Researcher: The starting design is a 73-residue minibinder against a response regulator receiver modulated serine phosphatase from the Microgenomates group, possibly just one domain of it.

Target: MDEPTTPTLTSNPVSQQPSVTSSAEPKAATGKKVLIIEDDVFIRDLYEMQAKKMGYQVITADNGEEGINKAKANPPDLLLTDLMLPKLDGISIVKMFKSDPTLSKTSCLIITNLEDATKEKEALAVGASAYILKIKNTPSKVVEMFKNYI

Starting design: GFLDRLARFARRFPMQGAYLLYRIASNPKLSPETRRQAEKLIREFRAKMPEFGAQVAEAWRHYLRRNGGKPPQ

Co-folded model of the target and the binder:
């Protein structure tokens, strides 16, 4: 006769999870990786702060070569790159992402101060998912857009 | 003048322009008049572009905390 074994209920589970706060922090970004390429340290810090506040894992680079090397080592879910970078510009960076099989699935967003329809068309043609004007979009608004592309 | 050009720059480049204004306002090597003018322009920037103004101000406070309250040179 098998004795039915009822596990003794533990009166309190002891595992602690981070406290649930009343904050409205978005949860969809947890675990997603974002690479930010921006040569201006303050602008890079602005985007990094906003992305971290929304739960993204953030990788930064101050130039295209550094950005591509970091991306190959740890492929991001999303690239945010400035268009106007010295040496290797944002359109060239997107081309390189889309031509590399390990990076071709990364969604690529270009941010810029340059309002230029020809450049916007060129960016989209090489595979950028968006061409975003900095003057029209605060860093928090840009980071809020990431979920539409991940 | 220089600050007038910087104010025009900030309308086109709000994050970079505001950051430069904060650096000028906090730079002890600049005249009190120059620093006071930069403070005035920061107030005008924040009034005209409140969302950018808030985010730049937050980033500036964060930078100061990391650097022991010292502004960048």
């Amino acid at each position: 006769m098998d004795e039915p074994t009822t596990p003794t209920l533990t009166s309190n589970p002891v595992s602690q999870q981070p406290s649930v706060t009343s904050s409205a922090e978005p949860k969809a970004a947890t675990g997603k990786k974002v690479l930010i390429i921006e040569d201006d340290v303050f602008i890079r810090d602005l985007y990094e702060m906003q992305a971290k506040k929304m739960g993204y894992q953030v990788i930064t680079a101050d130039n295209g070569e550094e950005g591509i090397n970091k991306a190959k080592a740890n492929p991001p879910d999303l690239l945010l790159t400035d268009l106007m970078l010295p040496k290797l510009d944002g359109i060239s960076i997107v081309k390189m992402f889309k031509s590399d099989p390990t990076l071709s699935k990364t969604s690529c967003l270009i941010i810029t101060n340059l309002e230029d329809a020809t450049k916007e068309k060129e960016a989209l043609a090489v595979g950028a998912s968006a061409y975003i004007l900095k003057i029209k979009n605060t860093p928090s608004k840009v980071v809020e857009m990431f979920k539409n592309y991940i | 003048g220089f600050l007038d050009r910087l104010a025009r720059f900030a309308r086109r480049f709000p994050m970079q322009g505001a950051y430069l204004l904060y650096r000028i306002a906090s730079n002890p090597k600049l005249s009190p008049e120059t620093r006071r003018q930069a403070e005035k322009l920061i107030r005008e920037f924040r009034a005209k572009m409140p969302e950018f103004g808030a985010q730049v101000a937050e980033a500036w406070r964060h930078y100061l905390r990391r650097n022991g309250g010292k502004p960048p040179q």

How does it sit?

Modeller: Every structure here, and every gain or loss, is a computational estimate, with nothing measured. The binder mainly uses helices 2 and 4 to cover a hydrophobic patch formed by the target's F42, I43, L46, I135 and P139. Around it, the binder makes hydrogen bonds to the target's T138 and S140 and salt bridges to its D45 and K53.

Researcher: What does E58R do to the binder?

Modeller: E58, on helix 4, lies against the target's M49 and forms the salt bridge with K53. With arginine, predicted affinity decreases sharply, and no reliable binding mode emerges. Reversing the charge probably turns attraction to that lysine into repulsion.

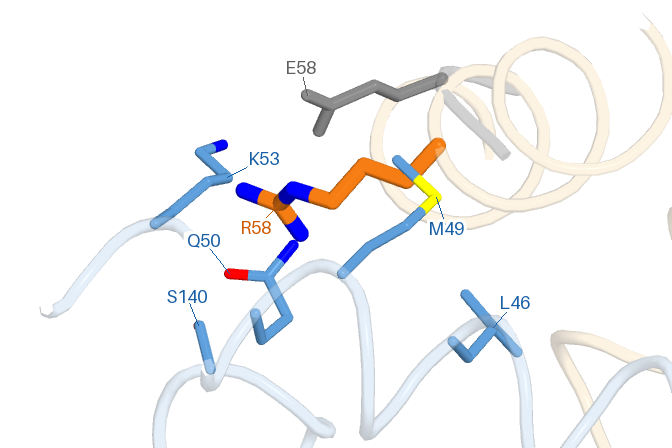
E58R overlaid on the earlier pose near the target's M49 and K53, with the old side chain gray, the new one orange and target residues blue. Only one of the repeated predictions is pictured each time, with dashes for its possible hydrogen bonds; the text goes by what most predictions agree on, which may be fewer bonds.

Researcher: And R12A/Q16H?

Modeller: R12, on helix 1, only grazes the target's N113 and I135, while Q16, on helix 2, rests on its I43. This mutant is a poorer predicted binder. A12 still brushes I135, and H16 touches the target's D40 as well as I43. These contacts don't explain the loss, and either mutation could be responsible.

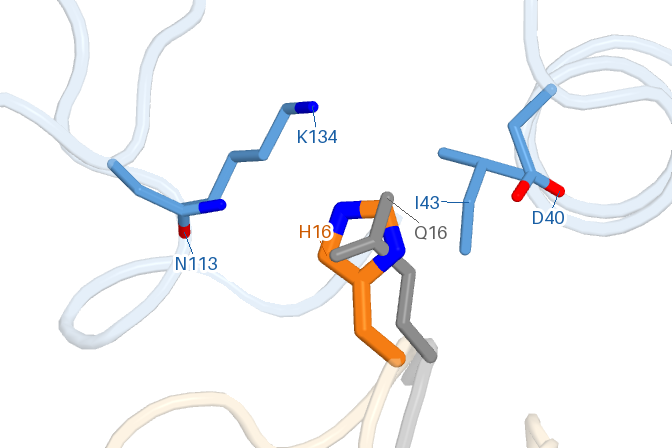
Q16H with the target's D40, I43, N113 and K134.

Researcher: What about V56T?

Modeller: V56, on helix 4, sits against the target's F42. The modelled interaction gets much weaker. The binder shifts, and T56 has no lasting contact with the target. Threonine is about valine's size, so the likely problem is a hydroxyl replacing a methyl in a hydrophobic spot.

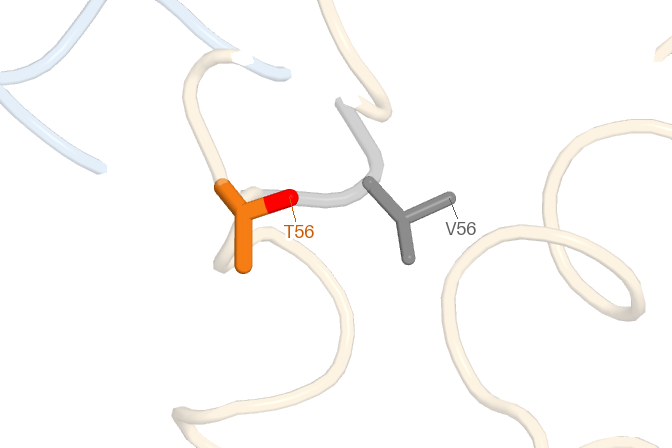
V56T with the old binder overlaid on the new pose and no target residue near enough to draw.

Researcher: How does Q55L fare?

Modeller: Q55, on helix 4, hydrogen-bonds to the target's T138 and S140, including the backbone of S140, and also packs against that serine. Leucine is expected to reduce affinity greatly, and the binder's placement becomes uncertain. Its side chain cannot form those hydrogen bonds, which probably help position the helix.

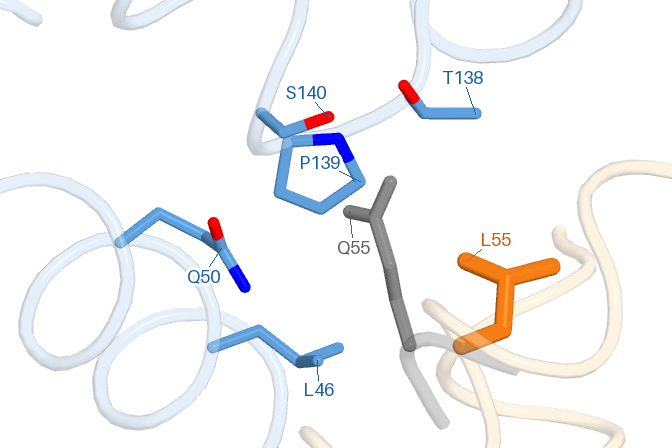
Q55L overlaid on the earlier pose beside the target's T138, P139 and S140.

Researcher: Suppose we take F52Q/E58Y.

Modeller: F52, on helix 4, lies across the target's I135, N137, T138 and P139, and E58 meets its M49 and K53. The mutant is expected to be a far weaker binder, with no dependable pose. Losing the aromatic ring or the salt bridge could each be costly, but their effects can't be separated here.

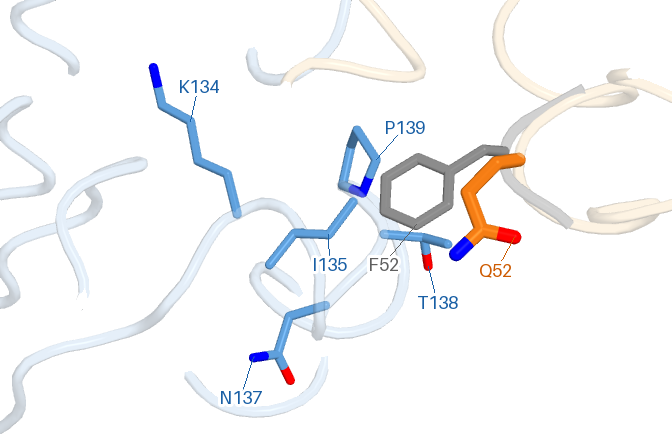
F52Q overlaid on the earlier pose near the target's I135, N137, T138 and P139.

Researcher: What happens with Y19M?

Modeller: Y19, on helix 2, leans on the target's F42. Predicted affinity decreases. M19 still reaches F42, so the contacts alone don't account for it, though a flexible chain may fit that phenylalanine less well than a flat ring does.

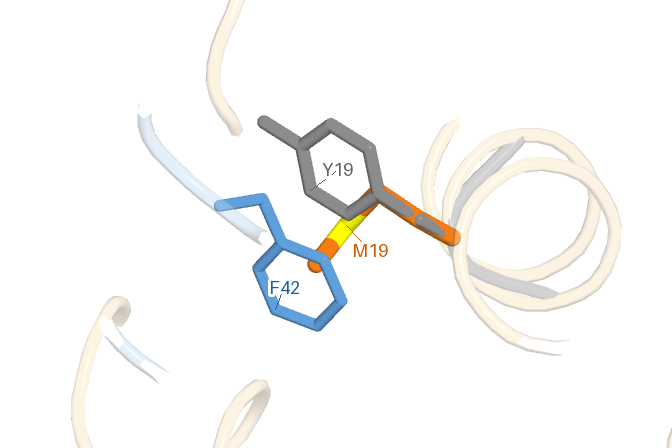
Y19M beside the target's F42, with the old binder overlaid on the new pose.

Researcher: And M15D?

Modeller: M15 extends from helix 2 to the target's I43, L46, K134 and P139. With aspartate, the modelled interaction gets weaker. D15 keeps I43 and forms a salt bridge with K134, but loses L46 and P139. The charge pair apparently doesn't repay the lost hydrophobic packing.

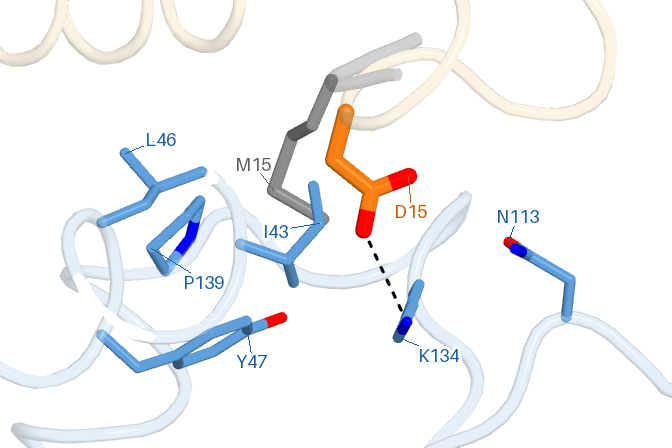
M15D among the target's I43, L46, K134 and P139.

Researcher: What does E51G do?

Modeller: E51, on helix 4, makes only glancing contact with the target's T138 and K141. The mutant is a much poorer predicted binder and has no convincing pose. Such light contacts hardly explain that. Glycine may destabilize the helix carrying F52 and Q55, or the negative charge near K141 may matter.

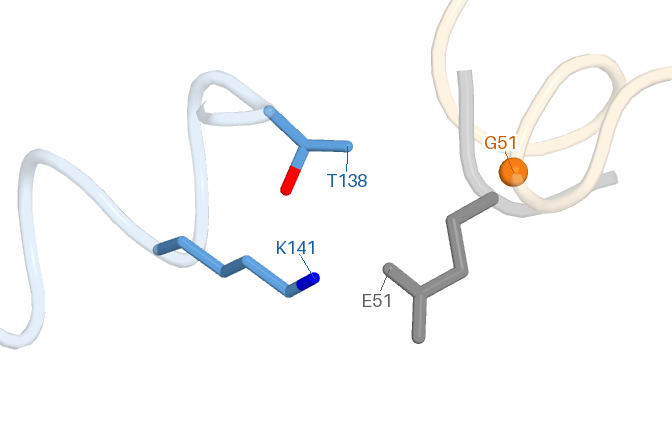
E51G overlaid on the earlier pose near the target's T138 and K141.

Researcher: How about F13R/V56M?

Modeller: F13, in the loop before helix 2, touches the target's N113, and V56 touches its F42. Together the mutations are expected to reduce affinity. R13 stays on N113, while M56 leaves F42 for the target's L46 and P139. The binder's Q55 gains packing on T138, and its F52 loses N137. The longer methionine may disturb the fit, although R13 could also contribute.

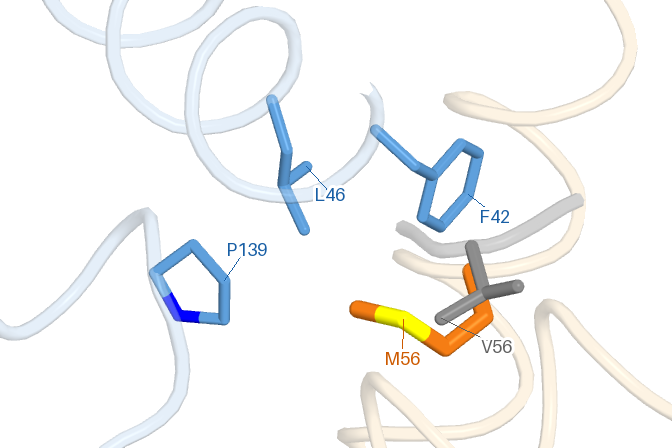
V56M with the target's F42, L46 and P139.

Researcher: And M15Q/Y19W, both on helix 2?

Modeller: M15 spans the target's I43, L46, K134 and P139, and Y19 meets its F42. Predicted affinity decreases steeply, and the complex can't be modelled with confidence. Glutamine brings polarity to a hydrophobic site and tryptophan may crowd F42, but neither can be singled out.

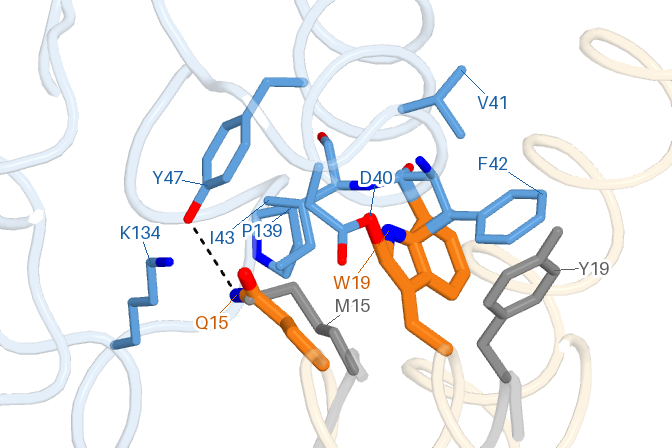
M15Q/Y19W near the target's F42, I43, K134 and P139.

Researcher: What comes of P14V/Q55D?

Modeller: P14, at the start of helix 2, rests on the target's I135, and Q55 hydrogen-bonds to its T138 and S140. The modelled interaction gets far weaker, leaving the pose in doubt. Aspartate may be too short for those bonds, and removing proline may alter how the helix begins. Either could be the cause.

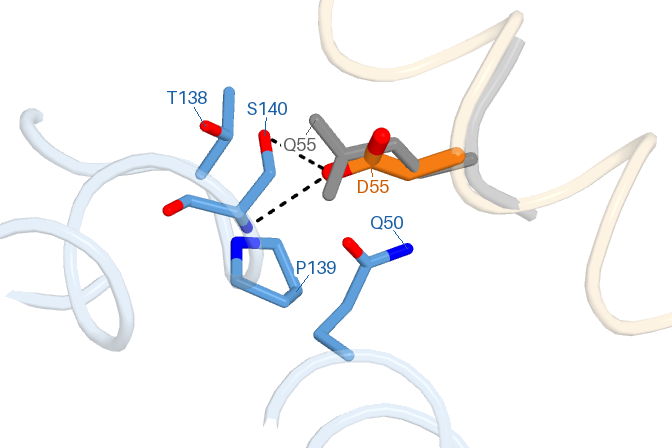
Q55D beside the target's T138, P139 and S140.

Researcher: What about V56A?

Modeller: This again replaces the valine against the target's F42. The mutant is expected to be a much weaker binder, and no trustworthy placement appears. Alanine probably leaves a gap. Taken with V56T, this suggests the position needs both bulk and a nonpolar surface.

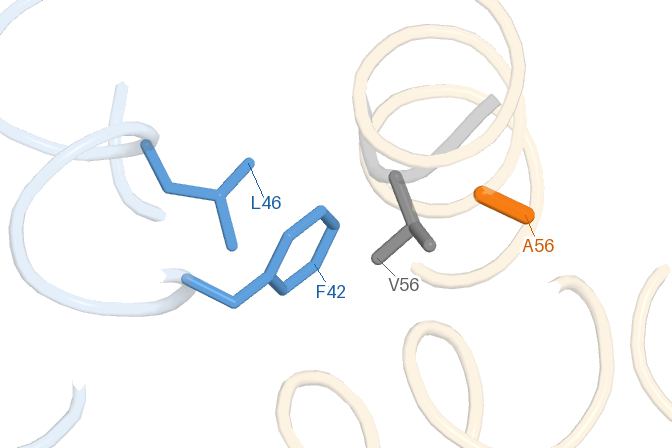
V56A overlaid on the earlier pose near the target's F42 and L46.

Researcher: And A59L?

Modeller: A59, on helix 4, touches the target's F42 and L46. Predicted affinity increases, making this the best design so far, and A59L is carried forward. L59 keeps both contacts and also reaches the target's D45 and M49. The binder's Y63 now packs against F42 and D45 and hydrogen-bonds to D45, while its H62 leaves M49 and its R66 loses the salt bridge with D45. Leucine probably fills space that alanine left open, and the new arrangement seems to outweigh those losses.

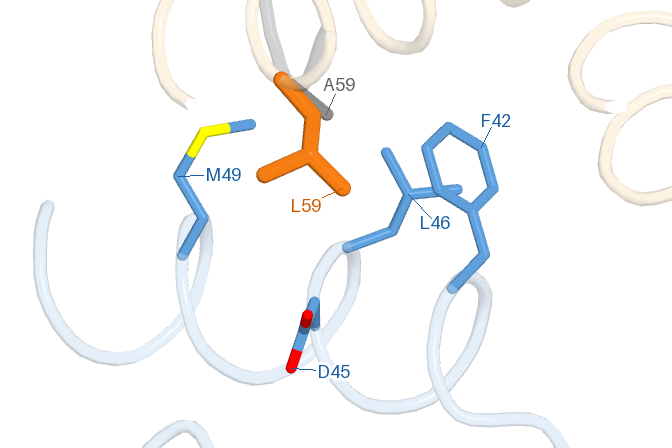
A59L among the target's F42, D45, L46 and M49, with the old binder overlaid on the new pose.

Researcher: On that background, what does M15Q/E51R do?

Modeller: M15 packs into the target's patch around I43 and L46, while E51 skims its T138 and K141. Against the best design so far, this is a far poorer predicted binder, without a credible pose. Glutamine may weaken the packing, and arginine may repel K141. Both mutants containing M15Q fare badly, but neither isolates it.

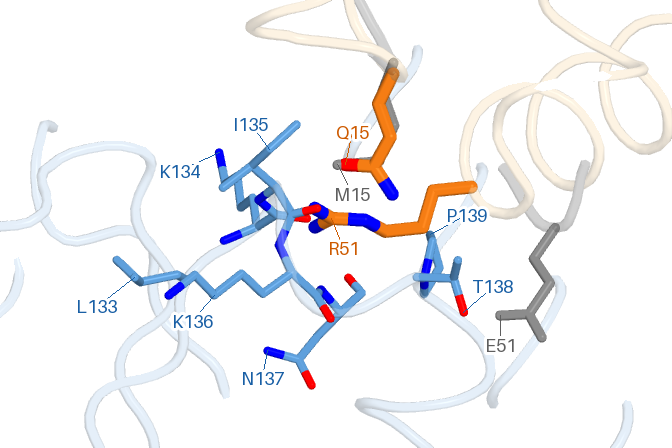
M15Q/E51R near the target's K134, I135, T138 and P139.

Researcher: And Q55E/E58G, also with L59 in place?

Modeller: Q55 bonds to the target's T138 and S140, and E58 meets its M49 and K53. The pair is expected to reduce affinity. E55 preserves the hydrogen bonds and adds packing on T138, but G58 has no stable target contact. The binder shifts, its M15 losing K134 and its F52 losing P139. The missing salt bridge and glycine's flexibility are plausible causes, though the new charge at 55 may share the blame.

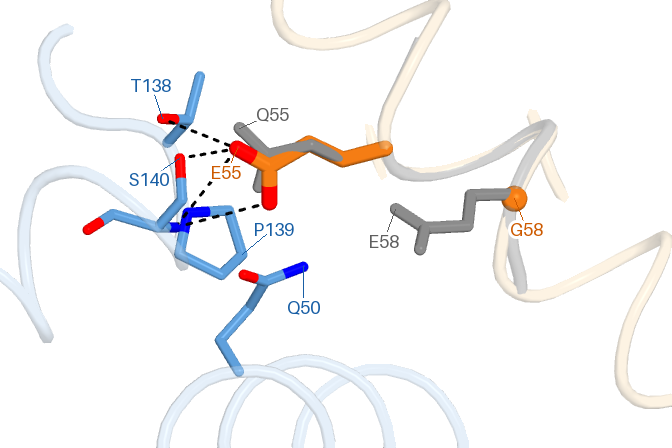
Q55E/E58G near the target's Q50, T138, P139 and S140, with the old binder overlaid on the new pose.

Researcher: What about adding R11E/L20A to the A59L design?

Modeller: R11, on helix 1, just brushes the target's I135, and L20, on helix 2, has no persistent target contact. The modelled interaction gets stronger, so both mutations are kept. E11 still only brushes I135, and A20 stays clear of the target, so the contacts don't explain the gain. Altered charge or packing within the binder might, but neither mutation can be credited alone.

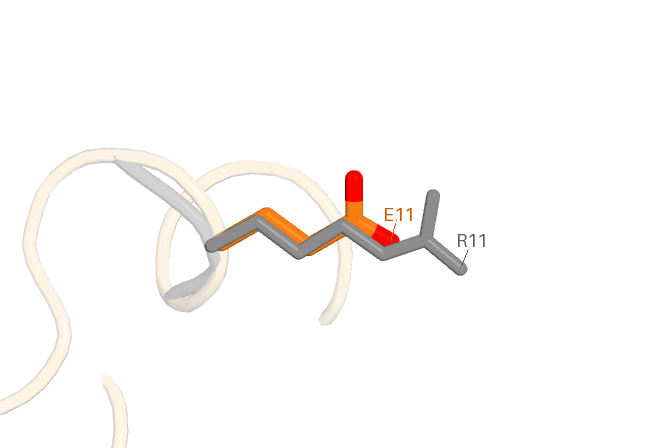
R11E with the old binder overlaid on the new pose and no target residue near enough to draw.

Researcher: Which design is best overall?

Modeller: The one carrying R11E/L20A/A59L. It is expected to be a much stronger binder than the starting design, and its interface is predicted with confidence.

Final design: GFLDRLARFAERFPMQGAYALYRIASNPKLSPETRRQAEKLIREFRAKMPEFGAQVAELWRHYLRRNGGKPPQ

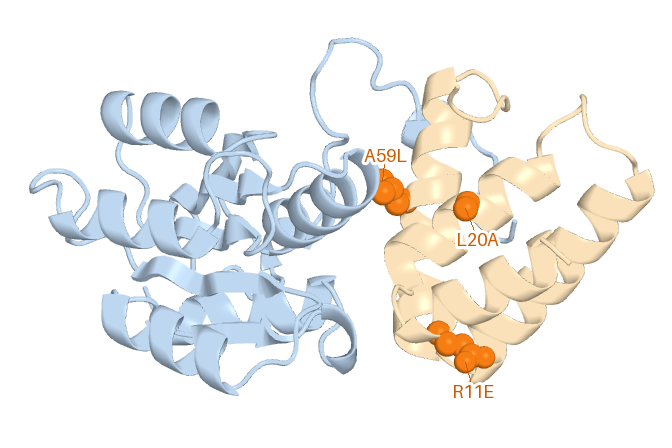
The whole final complex, with the target pale blue, the binder pale orange and the side chains that differ from the start as orange spheres.

Researcher: So what does this target want from a binder?

Modeller: The predictions favor close nonpolar packing on its hydrophobic patch. That means methionine at binder position 15 against the target's I43, L46 and P139, with tyrosine at 19, valine at 56 and leucine at 59 around its F42. The binder's F52 covers the target's I135 to P139 stretch, and F13, P14 and Q16 add nearby contacts, although these four are only ever changed alongside other mutations.

At the rim, the predictions favor a hydrogen-bonding side chain of glutamine's length at 55 for the target's T138 and S140, and glutamate at 58 for its K53. The binder's Y63 supplies a hydrogen bond to the target's D45. Glutamate at 51 is worth keeping despite its light contact, and E11 with A20 is favored as a pair. The changes to avoid are polar residues at 15 or 56, a smaller side chain at 56, leucine at 55, positive charge at 58 and glycine in helix 4.